Side-chain changes in a nanobody directed at a RelE/ParE family toxin

The target is a bacterial RelE/ParE family toxin of a type II toxin-antitoxin system: MFYKVLYKKEAKKFIKKNKIYGIKFMKAFDEISKDKNKIFEYDIKKYIHKDYYDIFRMRIGDYRAIFRIIDTEIVILVFDIDSRGEIYKK

The starting binder is a nanobody, numbered sequentially and not by an antibody scheme: EVQLVESGGGLVQPGGSLRLSCAASRFSFWSYNMYWVRQAPGKGLEWVSEISHNGATTKYPDSVKGRFTISRDNAKNTLYLQMNSLRPEDTAVYYCAARFALTKPPPGSLDFDYRGQGTLVTVSS

Here is the predicted structure of the unmutated complex.
């Protein structure tokens, strides 16, 4: 079953503003949504956060996407996409 | 909150067998390499077994190779350790642990993203 990809407000803003990298991230998450093993083909690390668990970041170029895979809801939730300096401030 | 809950420990005679289970919840179990580690009385933490996120690769130290078998069922979010030919030196608290499959740990690291509370295995006459 394919996962549904949901982009939250800040991720949507990035995708609209940065078309080249917006498309790159959307393609990456679309591939993973159809085959979750594709997660291992991308530069993904665990995202360490004081308040949240099992969150990951994907790097493409100078930009990072913060996301979670929610198996019980069959959803990939993308919280934010931004440059390295900006994403860690949020 | 992430949970790893071990079960199946107990008292067993030398030469006996036990099967440990670890129930995982609230994280993407299928994307993690899974581990059994143990701590014998008065000793440090010792690596016992490793299984890759997809189950394709398993690893064992020489001390348990041929006697212990790690397995996982990603559909049930469960990790197992079959322990055969148990010896008194296998007496320890056994812990289930997880590390994201793409993490590159320092050599010899026993740092895990998640670790359970453990289940006691006592091998004694």
């Amino acid at each position: 079953m394919f996962y549904k990809v949901l982009y939250k407000k800040e991720a949507k803003k990035f995708i609209k503003k940065n078309k080249i990298y917006g498309i790159k991230f959307m393609k990456a998450f679309d591939e993973i949504s159809k085959d979750k093993n594709k997660i291992f083909e991308y530069d993904i690390k665990k995202y360490i956060h004081k308040d949240y668990y099992d969150i990951f970041r994907m790097r493409i170029g100078d930009y990072r996407a913060i996301f979670r895979i929610i198996d019980t809801e069959i959803v990939i939730l993308v919280f934010d996409i931004d440059s390295r300096g900006e994403i860690y401030k949020k | 909150e992430v949970q790893l809950v071990e079960s199946g420990g107990g008292l067993v005679q030398p030469g006996g067998s036990l099967r440990l289970s670890c129930a995982a919840s609230r994280f993407s179990f299928w994307s993690y390499n899974m581990y059994w580690v143990r701590q014998a009385p008065g000793k440090g933490l010792e690596w016992v077994s490793e299984i890759s996120h997809n189950g394709a690769t398993t690893k064992y130290p020489d001390s348990v190779k041929g006697r212990f078998t790690i397995s996982r069922d990603n559909a049930k979010n469960t990790l197992y350790l079959q322990m055969n030919s148990l010896r008194p030196e296998d007496t320890a608290v056994y812990y289930c642990a997880a590390r994201f499959a793409l993490t590159k740990p320092p050599p010899g690291s026993l740092d895990f993203d998640y670790r359970g509370q453990g289940t006691l295995v006592t091998v004694s006459s």

All structures and binding effects described here are computed predictions, and none has been measured.

The first step puts leucine in place of Ser31 and tyrosine in place of Asn33, both in the binder's CDR1, and the result is predicted to bind better. Serine only grazes the target's Phe40 and Phe56, whereas leucine rests against both rings and Ile39. Position 33 has no steady contact with the target in either form. Filling a hydrophobic patch is the likelier explanation, although the changes are not tested separately. Both are carried forward.

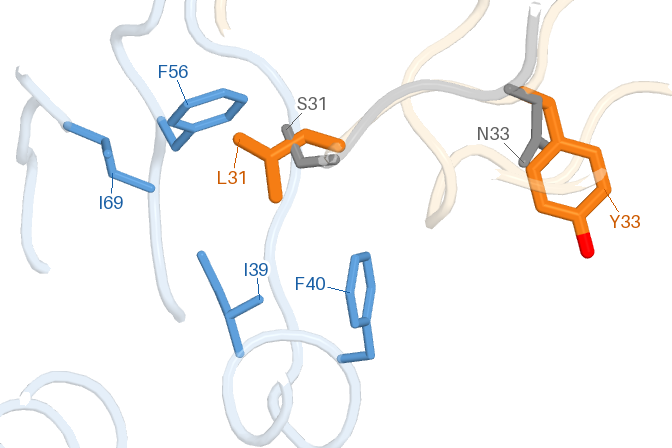
Leucine in place of Ser31 and tyrosine in place of Asn33, with old side chains gray, new ones orange, and target Ile39, Phe40, Phe56 and Ile69 blue. Here and below, any dashes link polar atoms that lie close in one sampled model; the description keeps to bonds found in a majority of the models.

Proline in place of Phe27 in CDR1 is predicted to bind about as well as the best design so far. The phenylalanine only brushes the target's Tyr53 and Asp54, and proline remains loosely beside Tyr53, so the ring probably contributes little. Phe27 stays.

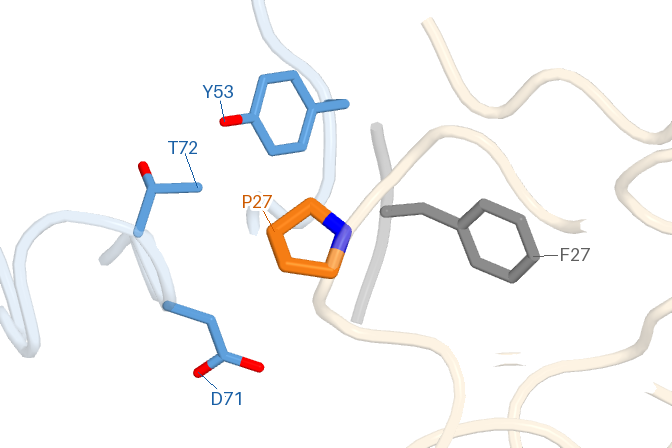
Proline in place of Phe27, with the old binder laid onto the new pose, beside target Tyr53, Asp71 and Thr72.

With phenylalanine in place of both Trp30 and Tyr32 in CDR1, the design is far less likely to bind, by the model. Trp30 lies against the target's Lys36, Ile39 and Phe40 and hydrogen bonds to Asp71, while Tyr32 leans on the target's Lys46. Phenylalanine lacks both the indole nitrogen and the hydroxyl, but the variant cannot be placed reliably on the target, so its contacts are unknown. Neither change is kept.

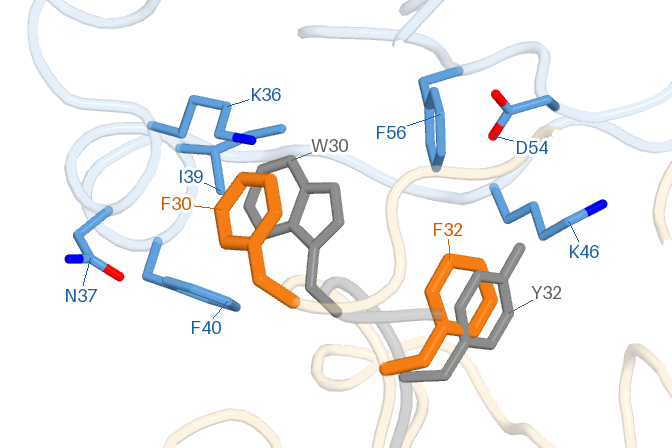
Phenylalanine in place of Trp30 and Tyr32, with target residues including Lys36, Ile39, Phe40 and Lys46.

Phenylalanine in place of Tyr32 alone is inferior by the score and is set aside. Either ring meets the target's Lys46, so the local contacts do not explain the decline, though the binder's Ala101 does lose touch with target Phe40. The penalty is smaller than in the preceding step, which suggests that replacing Trp30 carries a cost of its own.

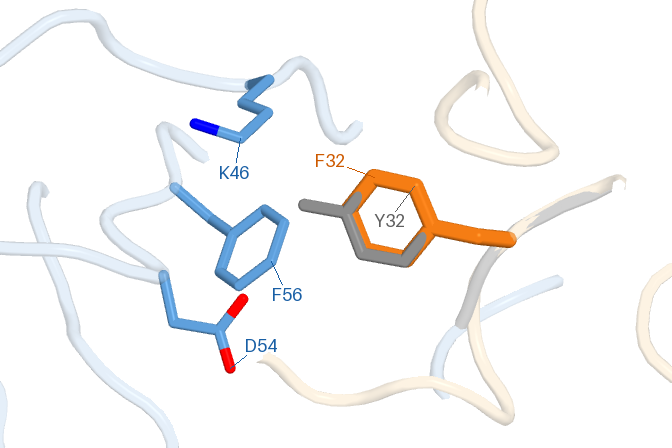
Phenylalanine in place of Tyr32, beside target Lys46, Asp54 and Phe56.

The next step combines asparagine in place of Trp30 with tryptophan in place of Asp113 in CDR3, and it is predicted to bind far worse. No dependable arrangement of the complex emerges. Asparagine is probably too small to cover the target's Lys36, Ile39 and Phe40 as the indole does, and the other change removes a negative charge beside the target's Lys46. Either could be responsible, and both are dropped.

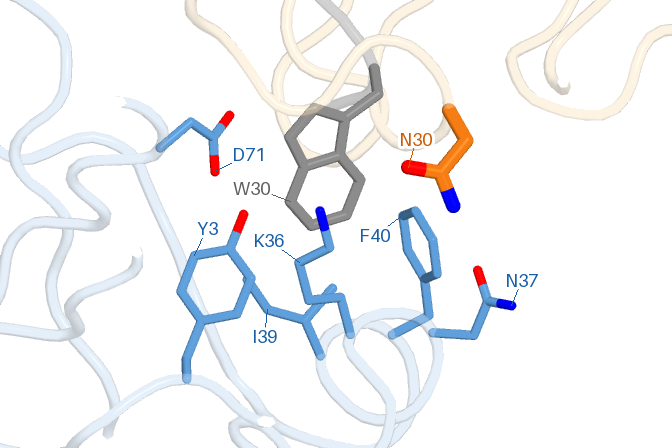
Asparagine in place of Trp30, with target residues including Lys36, Ile39, Phe40 and Asp71.

Arginine in place of Ser28 in CDR1 is far inferior by the score and is not adopted. The serine hydrogen bonds to the target's Asp54 and Asp71, and its backbone also bonds to Asp54. A positive charge might seem suited to these acids, yet the model finds no convincing position for the variant. The site may have too little room for so long a side chain.

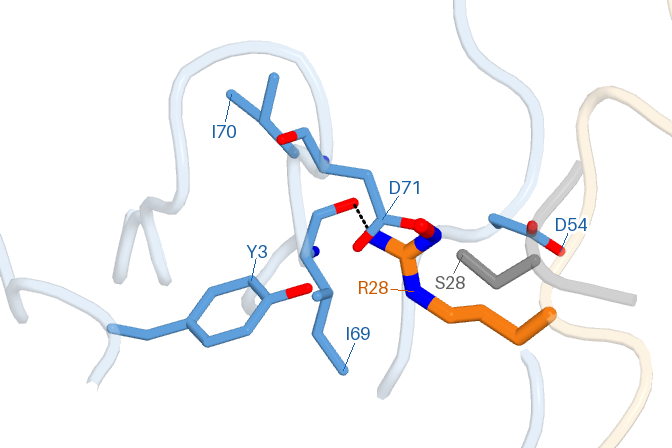
Arginine in place of Ser28, with target residues including Asp54, Ile69 and Asp71.

Asparagine in place of Ser28 makes the design more likely to bind, by the model. It keeps the backbone bond to the target's Asp54 and the bond to Asp71, and trades the side-chain bond to Asp54 for one to the backbone of Ile69. A short amide, able to donate and accept hydrogen bonds, appears to match this polar site. Nearby, the binder's Trp30 shifts from target Phe40 to Ile69, and its Tyr32 gains a hydrogen bond to target Lys46. Asn28 joins the best design so far.

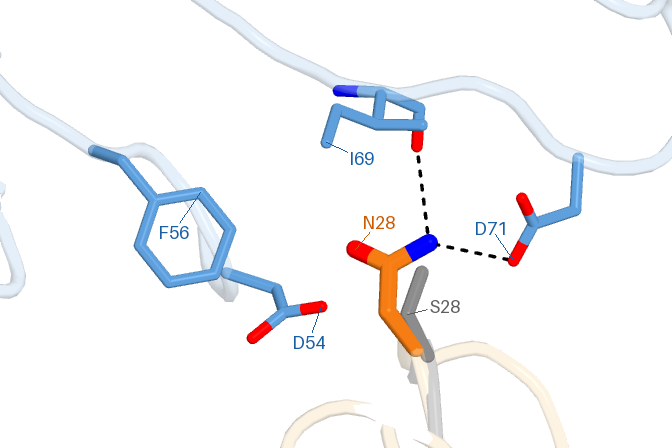
Asparagine in place of Ser28, beside target Asp54, Phe56, Ile69 and Asp71.

Proline in place of Asn28, together with phenylalanine in place of Tyr32, is predicted to bind far worse. Proline touches the target's Phe56 but has neither a backbone NH nor a polar side chain, and the bonds to Asp54, Ile69 and Asp71 disappear. Phe32 likewise offers only nonpolar contact where tyrosine bonds to the target's Lys46 and Asp54. The combined loss of polar pairing probably explains the result, and the pair is discarded.

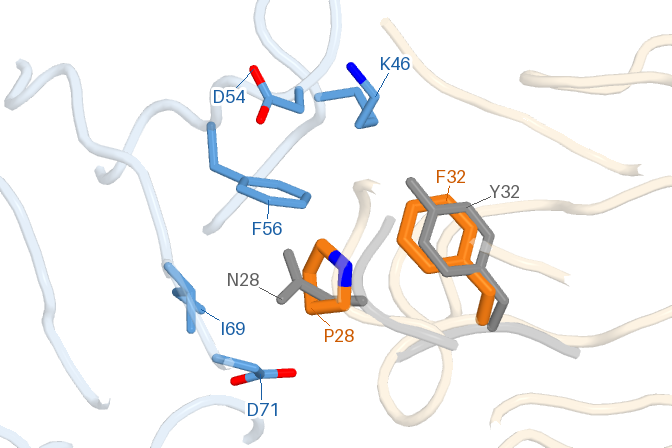
Proline in place of Asn28 and phenylalanine in place of Tyr32, with target Lys46, Asp54, Phe56, Ile69 and Asp71.

By the model, proline in place of Trp30 leaves the design far less likely to bind. The indole here spans the target's Lys36, Ile39 and Ile69 and bonds to Asp71, whereas the variant yields no trustworthy complex. Proline offers much less surface and no donor, and it may also bend the loop. Trp30 is retained.

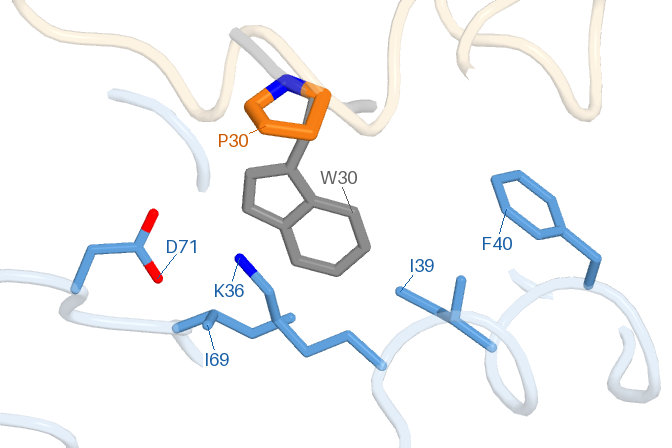
Proline in place of Trp30, beside target Lys36, Ile39, Phe40, Ile69 and Asp71.

Phenylalanine in place of Leu102 in CDR3 is superior by the score. The ring preserves leucine's contacts with the target's Phe40 and Ile44 and extends to Ile39, which the binder's Leu31 now releases. Elsewhere, the binder's Asn28 comes against target Phe56. A broader nonpolar side chain plausibly covers this hydrophobic surface more fully, and Phe102 is carried forward.

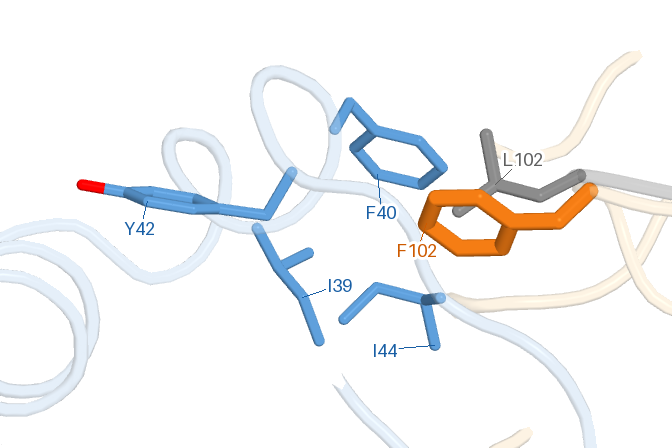
Phenylalanine in place of Leu102, beside target Ile39, Phe40, Tyr42 and Ile44.

With tryptophan in place of Leu31, the nanobody is predicted to bind far worse. Leucine sits against the target's Phe40 and Phe56, and the tryptophan variant cannot be positioned with any certainty. The indole is presumably too bulky for the space beside those rings, so Leu31 stays.

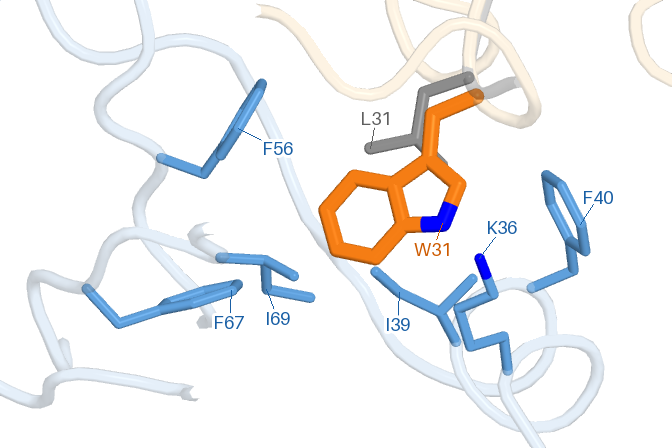
Tryptophan in place of Leu31, with target residues including Ile39, Phe40, Phe56 and Phe67.

Alanine in place of Asn28 is far inferior to the best design so far by the score. The backbone bond to the target's Asp54 survives, but a methyl group cannot bond to Ile69 or Asp71, and the contact with Phe56 goes. The binder's Tyr32 also loses its bond to target Lys46. The backbone interaction alone thus seems insufficient, and asparagine is kept.

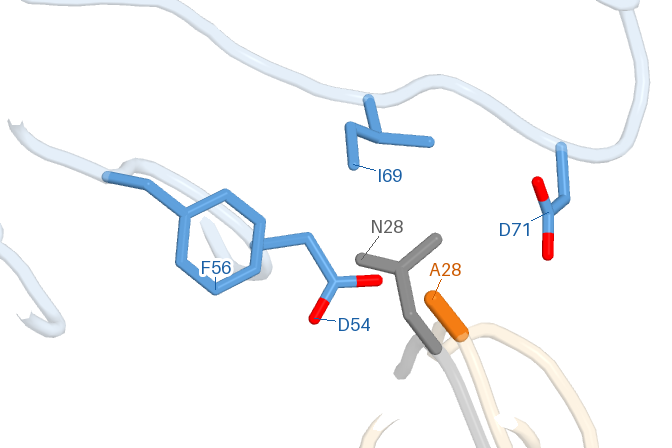
Alanine in place of Asn28, beside target Asp54, Phe56, Ile69 and Asp71.

Histidine in place of Asn28 is less likely to bind, by the model, and is not taken up. The ring lies against the target's Asp54, Phe56 and Ile69 and still bonds to the Ile69 backbone, but the hydrogen bonds to Asp54 and Asp71 are lost. Preserving part of asparagine's role may be why histidine costs less than alanine.

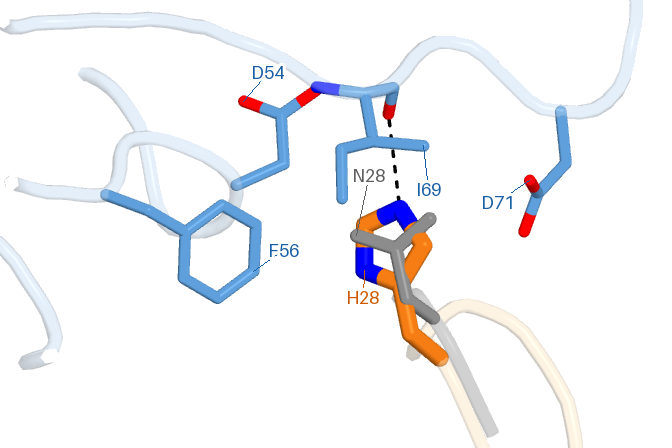
Histidine in place of Asn28, beside target Asp54, Phe56, Ile69 and Asp71.

Tyrosine in place of both Phe100 and Phe102 in CDR3 gives a design predicted to bind far worse. Tyr100 keeps the contacts with the target's Ile44, Lys45, Lys46 and Phe56 and adds a bond to the Ile44 backbone. Tyr102, however, only skims the surface around Phe40 and Ile44, where phenylalanine sits closely. Looser nonpolar contact or the cost of burying a hydroxyl may outweigh the new bond. Both phenylalanines remain.

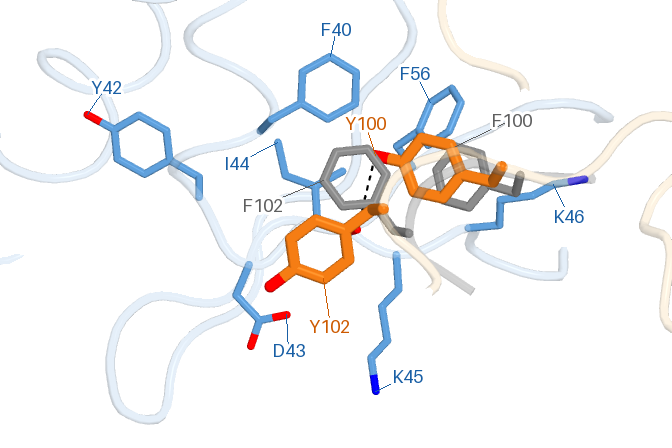
Tyrosine in place of Phe100 and Phe102, with target residues including Phe40, Ile44, Lys46 and Phe56.

Phenylalanine in place of Leu31 is far inferior by the score and is rejected. The ring reaches the target's Ile39 as well as Phe40 and Phe56, and the only loss is the bond from the binder's Tyr114 to target Asp54. These contacts hardly account for so large a drop. Taken with the tryptophan variant, the result suggests that a rigid aromatic group fits poorly here.

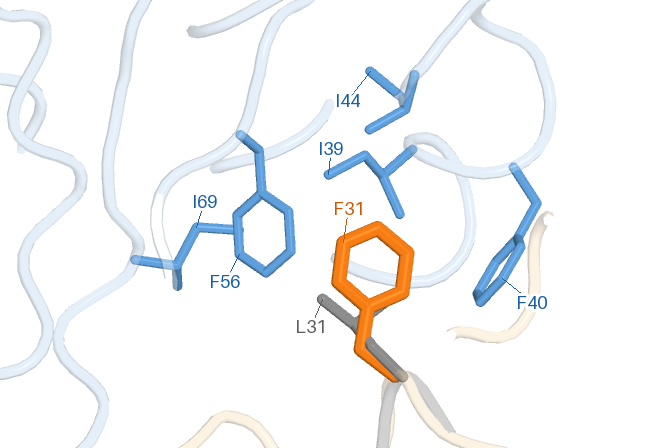
Phenylalanine in place of Leu31, beside target Ile39, Phe40, Ile44, Phe56 and Ile69.

A step with tyrosine in place of Phe102 and glutamate in place of Asp113 is predicted to bind worse. Tyr102 touches the target's Phe40 and Ile44 and bonds to the backbone of Ile39, Phe40 and Tyr42. Glu113 forms a salt bridge with the target's Lys46, which aspartate scarcely reaches, while the binder's Tyr32 and Tyr114 each lose an interaction with target Asp54. New polar bonds must repay the loss of bound water, and these may not. Neither change is carried forward.

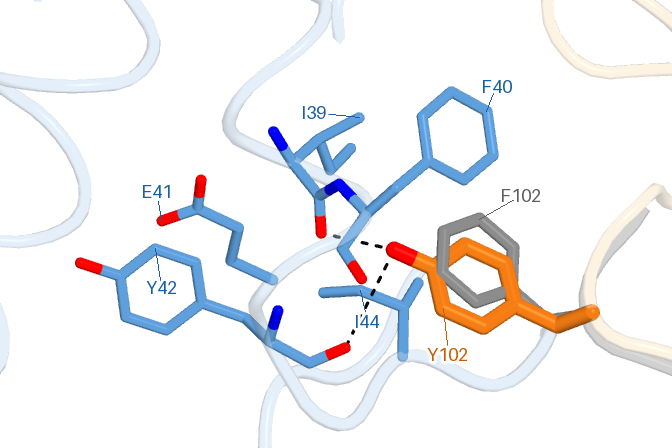
Tyrosine in place of Phe102, with target residues including Ile39, Phe40, Tyr42 and Ile44.

Lysine in place of Phe102 makes binding less likely, by the model. It bonds to the backbone of the target's Tyr42 but gives up the ring's contacts with Ile39, Phe40 and Ile44. A charged tip seems a poor exchange for covering that nonpolar patch, and Phe102 stays.

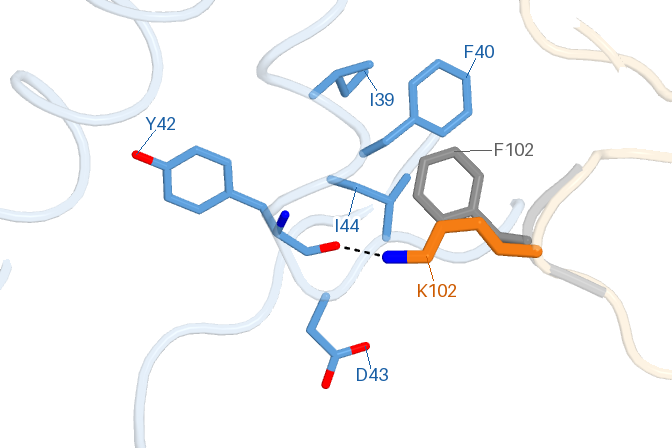
Lysine in place of Phe102, beside target Ile39, Phe40, Tyr42, Asp43 and Ile44.

Methionine in place of Phe102 is about level by the score. It holds the target's Phe40 and Ile44, and the binder's Leu31 takes over the contact with Ile39. A flexible hydrophobic chain can apparently stand in for the ring, but the best design so far is unchanged.

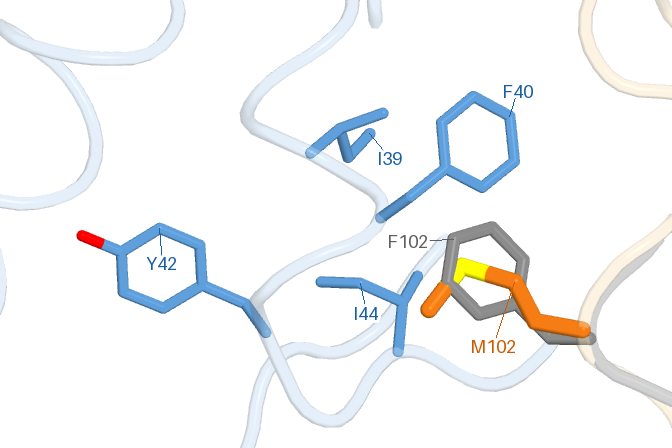
Methionine in place of Phe102, beside target Ile39, Phe40, Tyr42 and Ile44.

With methionine in place of both Leu31 and Phe102, the design is predicted to bind about equally well. Met31 touches the target's Phe56 but no longer Phe40, while Met102 covers Phe40 and Ile44. Position 31 seems to tolerate a pliable chain of roughly leucine's size. The pair brings no clear gain and is not kept.

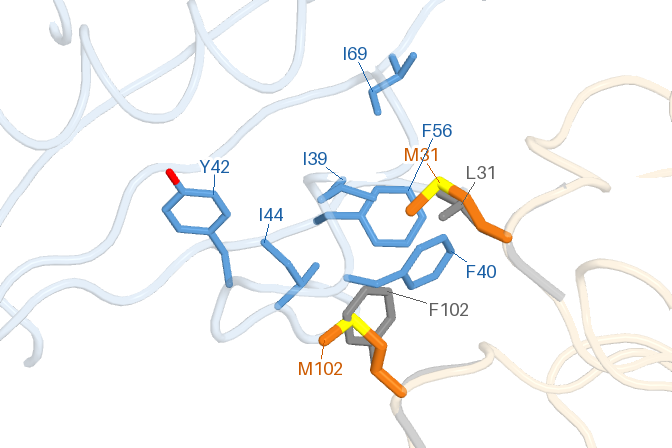
Methionine in place of Leu31 and Phe102, with target residues including Phe40, Ile44 and Phe56.

The best design overall carries Asn28, Leu31, Tyr33 and Phe102. It is predicted to bind far better than the starting design, and its interface is modelled with moderate confidence. Its sequence is: EVQLVESGGGLVQPGGSLRLSCAASRFNFWLYYMYWVRQAPGKGLEWVSEISHNGATTKYPDSVKGRFTISRDNAKNTLYLQMNSLRPEDTAVYYCAARFAFTKPPPGSLDFDYRGQGTLVTVSS

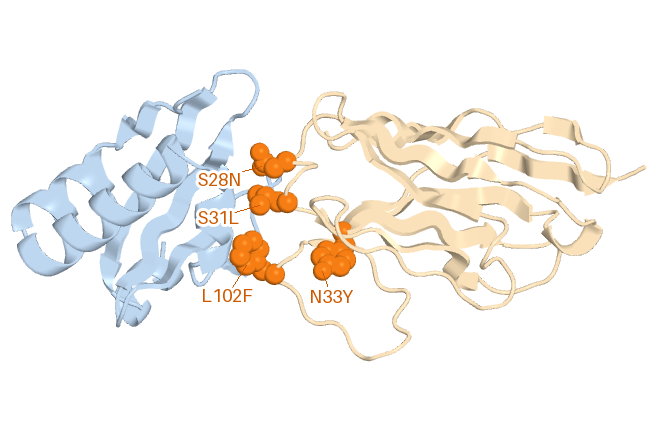
The whole final complex, with the target pale blue, the binder pale orange and the side chains that differ from the start as orange spheres.

The predictions favor a binder that covers the target's Ile39, Phe40, Ile44 and Phe56 with nonpolar side chains and hydrogen bonds to the nearby Lys46, Asp54 and Asp71. In CDR1, they prefer a short polar residue at position 28, with asparagine ahead of serine, along with tryptophan at 30, a medium-sized hydrophobic chain such as leucine or methionine at 31, and tyrosine at 32. In CDR3, they favor phenylalanine or methionine at 102, alongside the broad contact of Phe100 and the hydrogen bonds of Tyr114, although neither of those two is varied alone. The ring at binder position 27 appears dispensable.

The predictions argue against replacing the binder's Trp30, against arginine, alanine or histidine at 28, against aromatic rings at 31 and against lysine at 102. Proline at 28 and tyrosine at 100 or 102 also fare poorly, though only in paired changes. An added hydrogen bond or salt bridge does not by itself improve predicted binding, which seems to depend more on matching each side chain's size and polarity to its site.